# Side-chain replacements in a nanobody designed against PriA

The target was the bacterial replication restart DNA helicase PriA, possibly a single domain of it.

Target sequence: MATSLHCFNCNKELTFPGNVGRRDECPHCRSDVHVCKNCEHYDVKVYNECRETQADVVREKDRANFCDYFTPRKGANSAEDKKAALRAAAEALFKKK

Starting nanobody, numbered sequentially: QVQLVETGGGLVQAGGSLRLSCATSGFTIRYNMMGWYRQAPGKERELVASIDMDGDTMYADSVKGRFTISRDNAKNTISLEMNSLKPDDTAVYYCNIIYAYTTDPPNWGQGTQVTVSS

In silico complex, binder last:
Amino acid sequence: MATSLHCFNCNKELTFPGNVGRRDECPHCRSDVHVCKNCEHYDVKVYNECRETQADVVREKDRANFCDYFTPRKGANSAEDKKAALRAAAEALFKKK
Amino acid sequence: QVQLVETGGGLVQAGGSLRLSCATSGFTIRYNMMGWYRQAPGKERELVASIDMDGDTMYADSVKGRFTISRDNAKNTISLEMNSLKPDDTAVYYCNIIYAYTTDPPNWGQGTQVTVSS
């Protein structure tokens, strides 16, 4: 069964003939694919940034991991939304006083 | 695991210059917005400069025009060029990832001390 997802980094659609391999890389930007930022459970608002409470803590959310709960996220990421969110976060830090 | 190693600090007289460097490992800076923070004794750590994935920069008002942040994705390093230093710039300087989801990053390096004498 084929698996498809959008790369968290370049937002290109990726398709794999089976499950995403733990060492697979995006053919477009060479980012790791088996990463928390490509996972359906990824949620920046919760502990470990992961809705799956049984998953081990992963510090590098954009690097290949060995998480057994990895589930490819549906839908595309907007690169513009990510940039805007990061810019807003930085602006908040500059005004922290 | 994320590791951050800050270097380049030292003692300088007011009006002097320093260039800080941040060596990173355990991640690639290419995909991340990066920043320089500083913490003076008895004060909270504050962000002074940021650089995003496209190289766009922002600065705290207190350092604008004097500090320049840069990134080198191939070397996985970021730098801070500090000019026209003032005694108020005295602090330990740290680099880190800027996260959209928290203001308190989980990993910090030892930092590098910058001391500006009058």
């Amino acid at each position: 069964m084929a698996t498809s997802l959008h790369c968290f980094n370049c937002n290109k659609e990726l398709t794999f003939p089976g499950n995403v391999g733990r060492r697979d890389e995006c053919p477009h930007c060479r980012s790791d694919v088996h990463v928390c930022k490509n996972c359906e459970h990824y949620d920046v608002k919760v502990y470990n940034e992961c809705r799956e409470t049984q998953a081990d803590v992963v510090r590098e959310k954009d690097r290949a991991n060995f998480c057994d709960y990895f589930t490819p996220r549906k839908g595309a990421n907007s690169a513009e939304d990510k940039k805007a969110a990061l810019r807003a976060a930085a602006e908040a830090l500059f005004k922290k006083k | 695991q994320v590791q951050l190693v800050e270097t380049g600090g030292g003692l300088v007289q007011a009006g002097g210059s320093l260039r800080l460097s941040c060596a990173t490992s355990g991640f690639t800076i290419r995909y991340n917005m990066m920043g320089w923070y500083r913490q003076a004794p008895g004060k909270e750590r504050e962000l002074v400069a940021s650089i995003d994935m496209d190289g766009d920069t922002m600065y705290a008002d207190s350092v604008k025009g004097r500090f320049t942040i840069s990134r080198d994705n191939a070397k996985n390093t970021i730098s801070l060029e500090m000019n026209s230093l003032k005694p108020d710039d005295t602090a330990v300087y740290y680099c880190n990832i800027i996260y959209a989801y928290t203001t308190d990053p989980p990993n910090w390096g030892q930092g590098t001390q910058v001391t500006v004498s009058s």

Structures and outcomes were computed, not measured, with each change judged by a model's assessment of the predicted interface.

## Round 1: S50Y, M58I, A100F and P106T

S50Y and M58I in CDR2, with A100F and P106T in CDR3, made the nanobody less likely to bind, by the model. Neither the starting design nor this more aromatic variant could be placed reliably on the target, so contacts could not explain the decline. The starting sequence was kept.

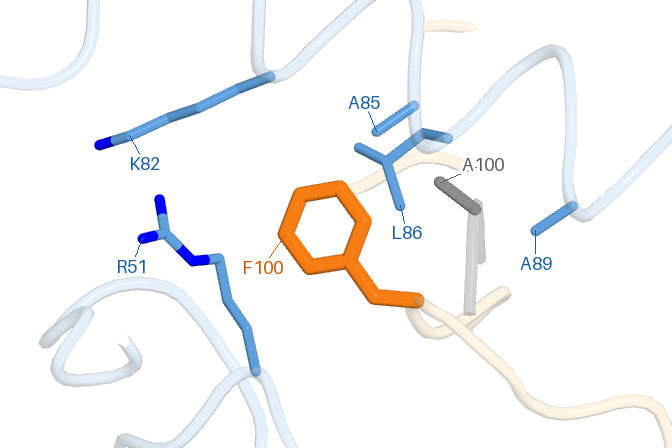
A100F near target R51, K82, A85, L86 and A89, with the old side chain gray, the new one orange and target residues blue. Dashes in these pictures mark polar contacts in a single prediction; the text counts only contacts that most of the models share.

## Round 2: D56P and Y99I

With D56P in CDR2 and Y99I in CDR3, predicted binding became less likely than for the starting design. The replacements removed a charge and an aromatic ring, but the binding position remained uncertain, leaving no structural explanation. Both were discarded.

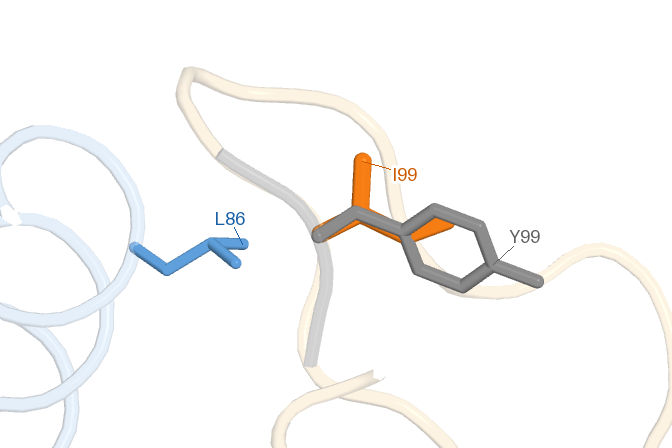
Y99I near target L86, with the old binder superimposed on the new pose.

## Round 3: Y99F and P106L

The CDR3 replacements Y99F and P106L left the modelled likelihood of binding essentially unchanged. Removing a hydroxyl and exchanging proline for a more flexible residue produced no dependable pose, and the starting design remained the best so far.

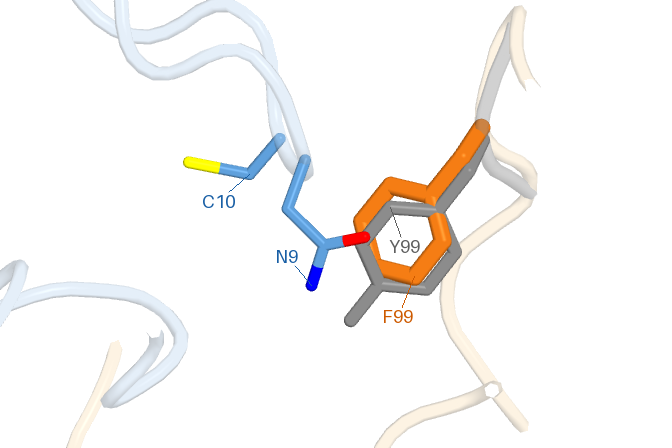
Y99F near target N9 and C10, with the old binder superimposed on the new pose.

## Round 4: Y101F and P106D

Y101F and P106D, both in CDR3, gave a variant about as likely to bind as the starting design, by the model. Position 101 stayed aromatic and position 106 became acidic, with the interface still unresolved. Neither was kept.

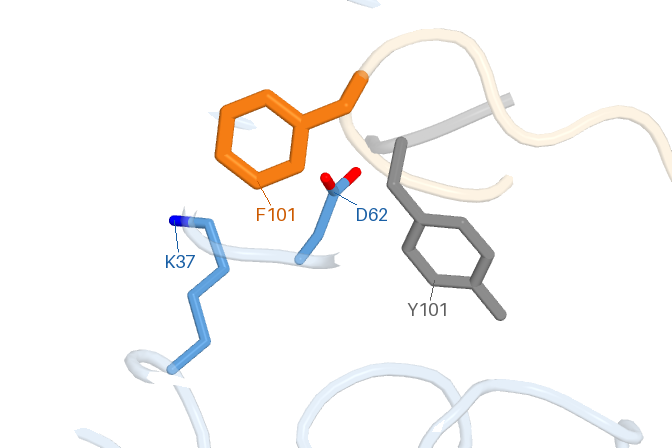
Y101F near target K37 and D62, with the old binder superimposed on the new pose.

## Round 5: F27Y, M58H, Y101D and T102G

Combining F27Y in CDR1, M58H in CDR2, and Y101D and T102G in CDR3 made binding more likely, by the model. A credible pose emerged. Binder Y27 lay against target E49, while H58 hydrogen-bonded to target R87 and rested against both R87 and F94 in a helical region. D101 formed a salt bridge with target loop residue K45, and G102 only grazed target A89.

An acid suits a neighbouring lysine, and histidine offers both a flat ring and polar nitrogens, but no single replacement could be credited. All four were carried forward.

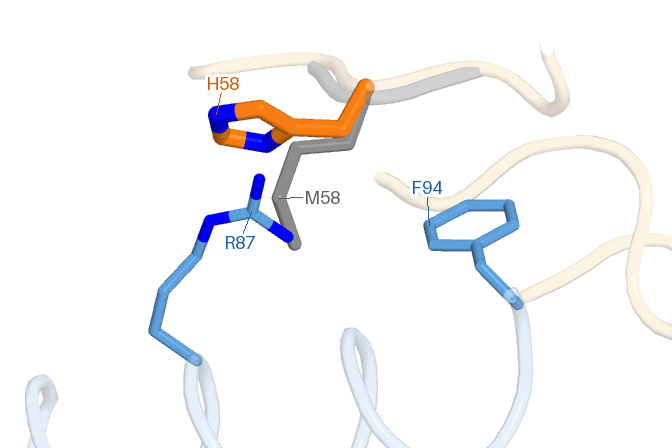
M58H near target R87 and F94, with the old binder superimposed on the new pose.

## Round 6: G26I and D101Q

G26I in CDR1 and D101Q in CDR3 yielded a design predicted to be less likely to bind than the best so far. Binder G26 had shared a backbone hydrogen bond with target N48, an arrangement that branched isoleucine may hinder. Glutamine lacked the charge with which D101 had paired with target K45. The pose became uncertain, and both replacements were dropped.

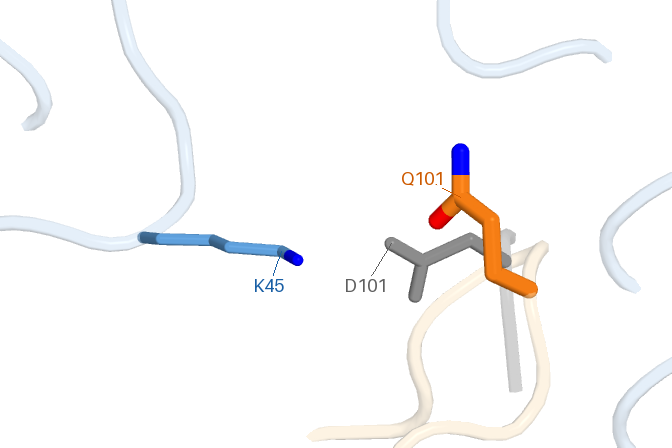
D101Q near target K45, with the variant superimposed on the earlier pose.

## Round 7: H58F and G102L

By the model, H58F in CDR2 together with G102L in CDR3 lowered the likelihood of binding. Phenylalanine retained a ring but could not reproduce the hydrogen bond from H58 to target R87. Leucine added bulk where glycine had skimmed target A89. Either might explain the loss of a reliable pose, and the round 5 design was retained.

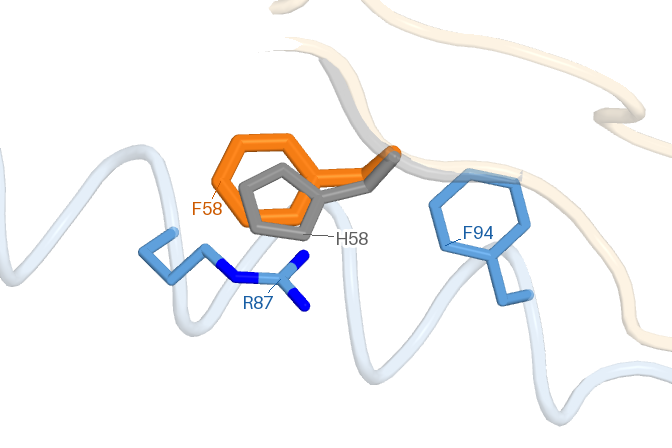
H58F near target R87 and F94, with the variant superimposed on the earlier pose.

## Round 8: D52Y and Y99V

The variant carrying D52Y in CDR2 and Y99V in CDR3 was less likely to bind, by the model. Binder D52 had formed a salt bridge with target K83, and Y99 had lain against target V44 and K45. Tyrosine removed the acid, while the shorter valine probably could not cover the same surface. No dependable pose remained, and neither was adopted.

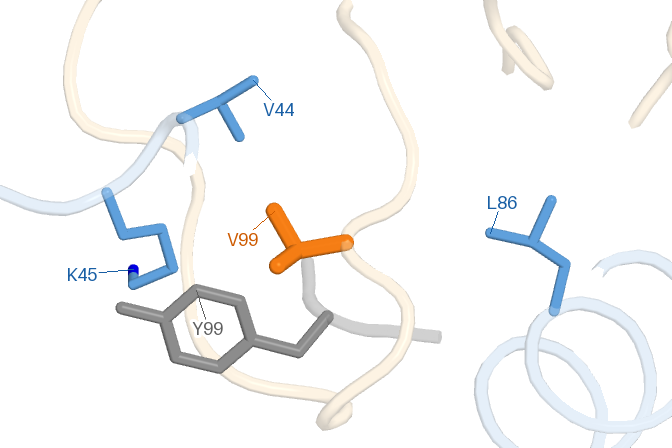
Y99V near target V44, K45 and L86.

## Round 9: Y99K and D101G

Binding was predicted to be less likely after Y99K and D101G in CDR3. Both original residues had engaged target K45, through packing and charge pairing respectively. Adding a positive charge while removing a negative one plausibly made the loop a poor partner for that lysine. The variant had no well-defined placement and was set aside.

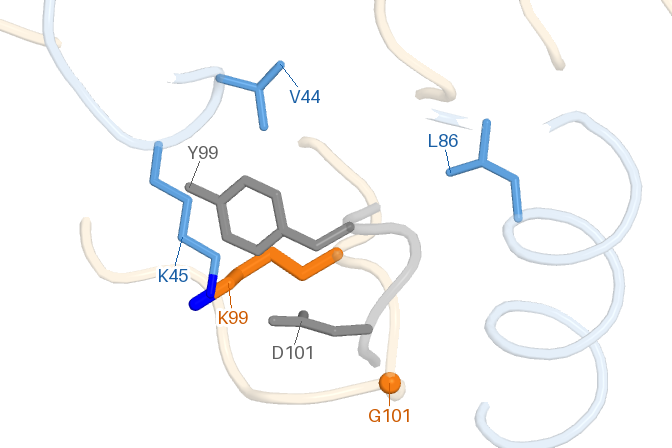
Y99K and D101G near target V44, K45 and L86, with the variant superimposed on the earlier pose.

## Round 10: G26F, S50K, D52Y and Y59N

G26F in CDR1, with S50K, D52Y and Y59N in CDR2, made the design far less likely to bind, by the model. Phenylalanine added bulk at the backbone contact with target N48, and tyrosine removed the acid facing target K83. A long, charged lysine replaced the small serine against hydrophobic target F94, which Y59 had only brushed. The pose became unreliable, the causes could not be separated, and the round 5 design stood.

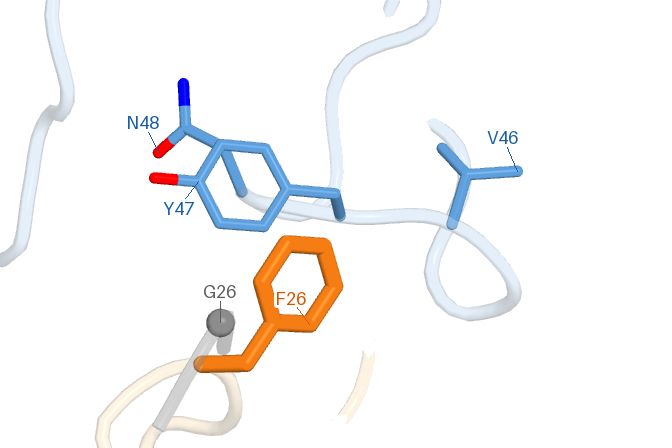
G26F near target V46, Y47 and N48, with the variant superimposed on the earlier pose.

## Round 11: N32K and M53E

N32K in CDR1 and M53E in CDR2 gave a design that the model found more likely to bind. Binder N32 had hydrogen-bonded to target E49, whereas K32 formed a salt bridge with it and packed against both E49 and V44. Position 53 gave up its packing on target L86, and the new glutamate made only marginal contact with target K37.

The contacts suggested that lysine's charge and long aliphatic stem drove the gain, although it was not tested alone. Both replacements entered the best design so far.

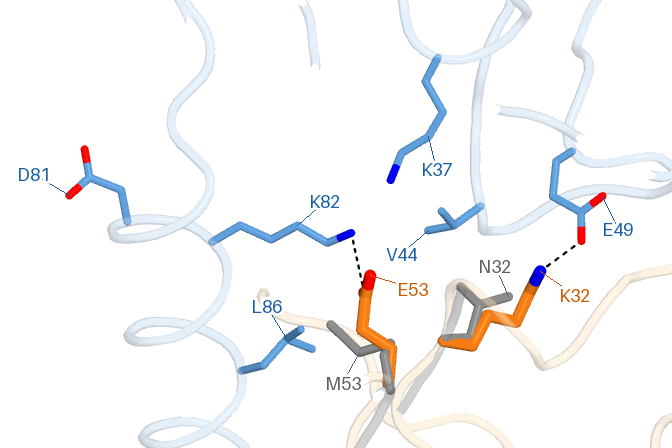
N32K and M53E near target K37, V44, E49, D81, K82 and L86.

## Round 12: Y31R and D101Q

With Y31R in CDR1 and D101Q in CDR3, the modelled likelihood of binding fell sharply. Binder Y31 had nestled against target K37, K61 and D62, hydrogen-bonding to D62 and the K61 backbone. Arginine probably fitted poorly between the lysines despite the nearby acid, and glutamine again removed the charge facing target K45. The pose was no longer credible, and both were discarded.

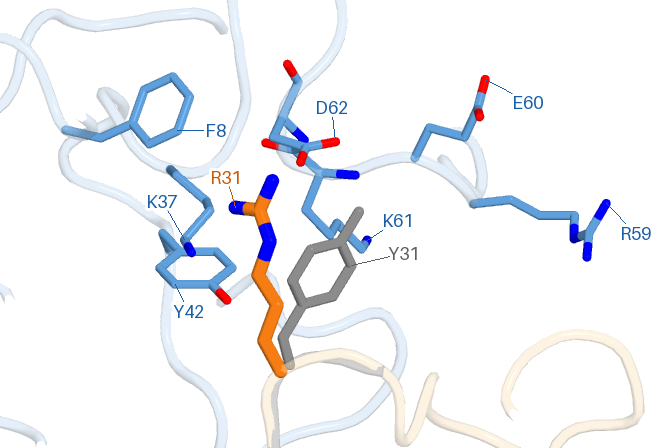
Y31R near target F8, K37, Y42 and R59 to D62, with the variant superimposed on the earlier pose.

## Round 13: Y27H, Y31R, D54N and D101L

Y27H and Y31R in CDR1, D54N in CDR2 and D101L in CDR3 left the nanobody much less likely to bind, by the model. Y27 had by then touched target V46 and E49 only lightly. The other replacements removed the Y31 ring and the acids paired with target K83 and K45, which seemed the likelier reasons that no reliable pose remained. The round 11 design was kept.

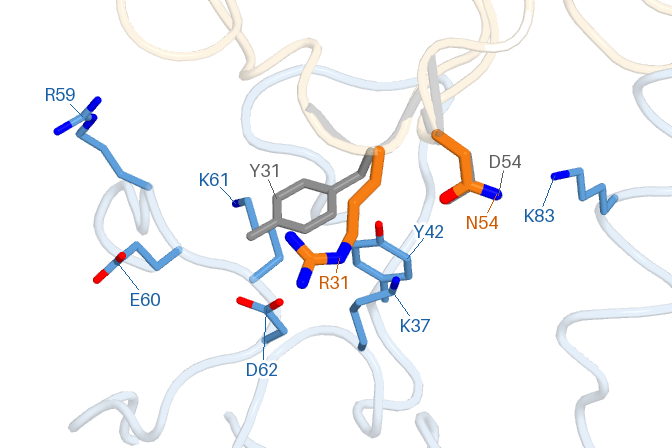
Y31R and D54N near target K37, Y42, R59 to D62 and K83, with the variant superimposed on the earlier pose.

## Round 14: Y59N and D104E

Y59N in CDR2 and D104E in CDR3 made no appreciable difference to the predicted likelihood of binding. Tyrosine and asparagine alike only grazed target F94, and neither acid at position 104 held a consistent target contact. Both positions appeared peripheral, and the best design so far was unchanged.

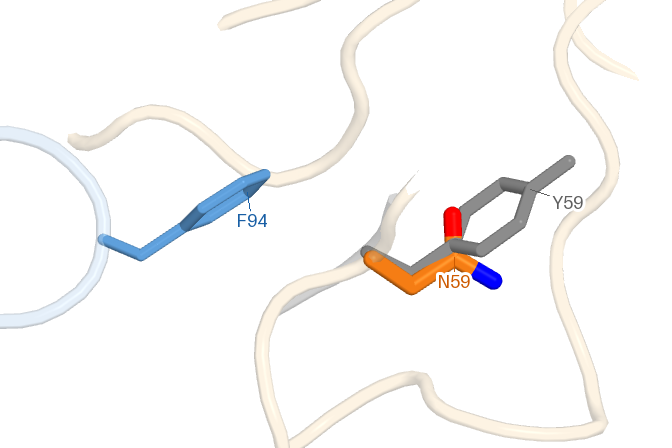
Y59N near target F94.

## Round 15: R30K and P106D

The model rated the variant with R30K in CDR1 and P106D in CDR3 far less likely to bind. Binder R30 had formed a salt bridge with target D62, and lysine preserved the charge but not arginine's reach or forked tip. P106 had no stable target contact, although it may have shaped the loop. The contacts did not fully explain so large a decline or the uncertain pose. Neither was retained.

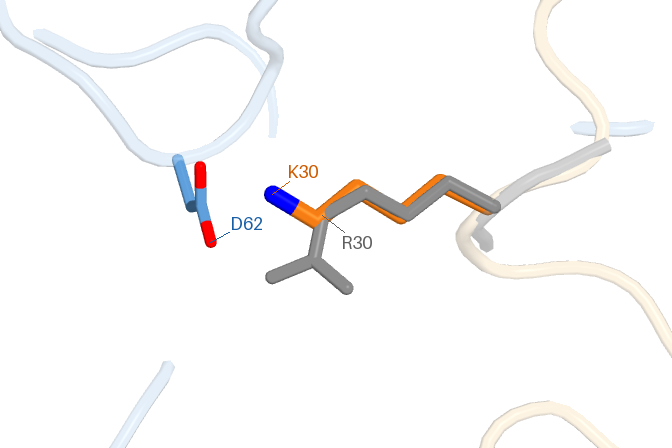
R30K near target D62, with the variant superimposed on the earlier pose.

## Round 16: Y27F, E53M, H58M and G102T

Y27F in CDR1, E53M and H58M in CDR2, and G102T in CDR3 made binding much less likely, by the model. All four restored starting residues. Only H58 had made substantial contacts, with target R87 and F94, though the others could have mattered through charge or loop shape. K32 and D101 were not enough to preserve a convincing pose, and the reversions were dropped.

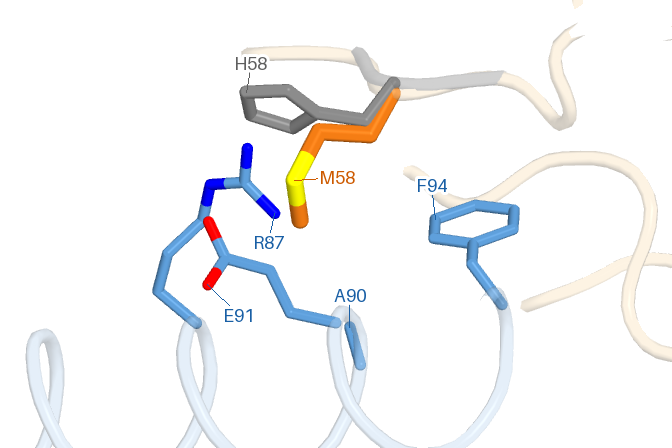
H58M near target R87, A90, E91 and F94, with the variant superimposed on the earlier pose.

## Round 17: Y59N and I97P

Pairing Y59N in CDR2 with I97P in CDR3 made the design far more likely to bind, by the model. N59 still only brushed target F94, and P97 had no persistent target contact where isoleucine had grazed target V44. Elsewhere, binder Y27 settled against target K45 and E49, and I98 gained packing on target A89. R30 lost its salt bridge with target D62, and K32 lost its packing on target E49 while keeping the salt bridge.

Because Y59N had accompanied little change in round 14, proline was the likelier cause, perhaps by constraining the base of CDR3, but it was never tested alone. Both replacements were kept.

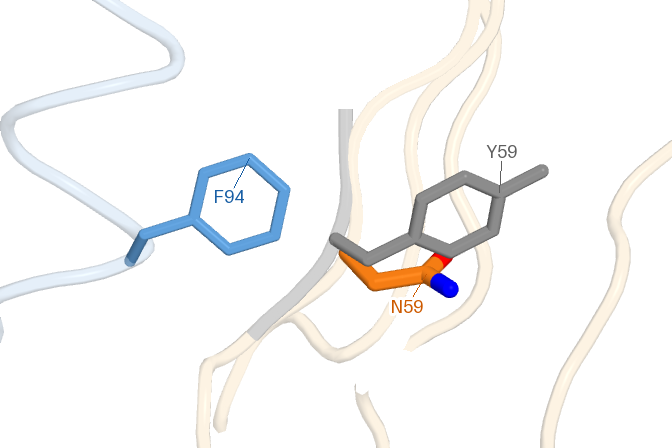
Y59N near target F94.

## Final design and target preferences

The round 17 design was the best overall. It carried F27Y, N32K, M53E, M58H, Y59N, I97P, Y101D and T102G, and was far more likely to bind than the starting design, by the model, with moderate confidence in its interface.

Final sequence: QVQLVETGGGLVQAGGSLRLSCATSGYTIRYKMMGWYRQAPGKERELVASIDEDGDTHNADSVKGRFTISRDNAKNTISLEMNSLKPDDTAVYYCNPIYADGTDPPNWGQGTQVTVSS

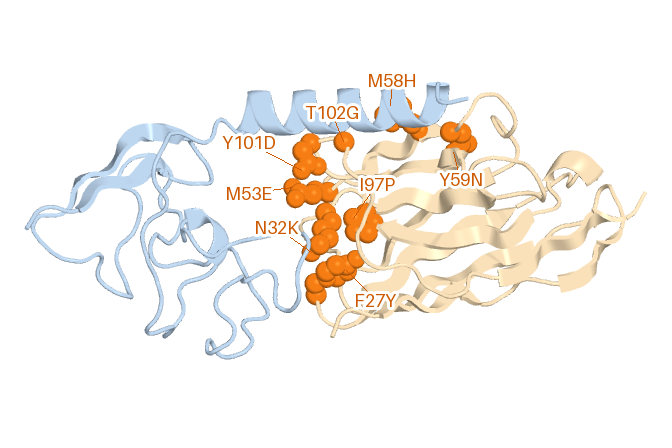
The final complex, with the target pale blue, the binder pale orange and side chains differing from the start shown as orange spheres.

On the target's loops, the predictions favored complementary charges: binder D101 against K45, K32 against E49, and R30 against an acid, finally E60. They also favored tyrosines, with binder Y31 against K37, K61 and D62, Y27 against K45 and E49, and Y99 against V44 and K45. Binder G26 supplied a backbone hydrogen bond to target N48.

The target's helical surface was mostly met by small or hydrophobic side chains. Binder M33 and A100 covered target L86, I98 covered A89, A90 and L93, and L47, S50, H58 and A60 surrounded F94. Binder D54 provided an acid for target K83, and the preferred design had proline at the base of CDR3.

The predictions disfavored variants that added bulk at binder positions 26, 50 or 102, removed the acids at 52, 54 or 101, lost the ring at 31 or 99, or replaced R30 or H58. Because every round combined replacements, these preferences remained inferences about individual positions.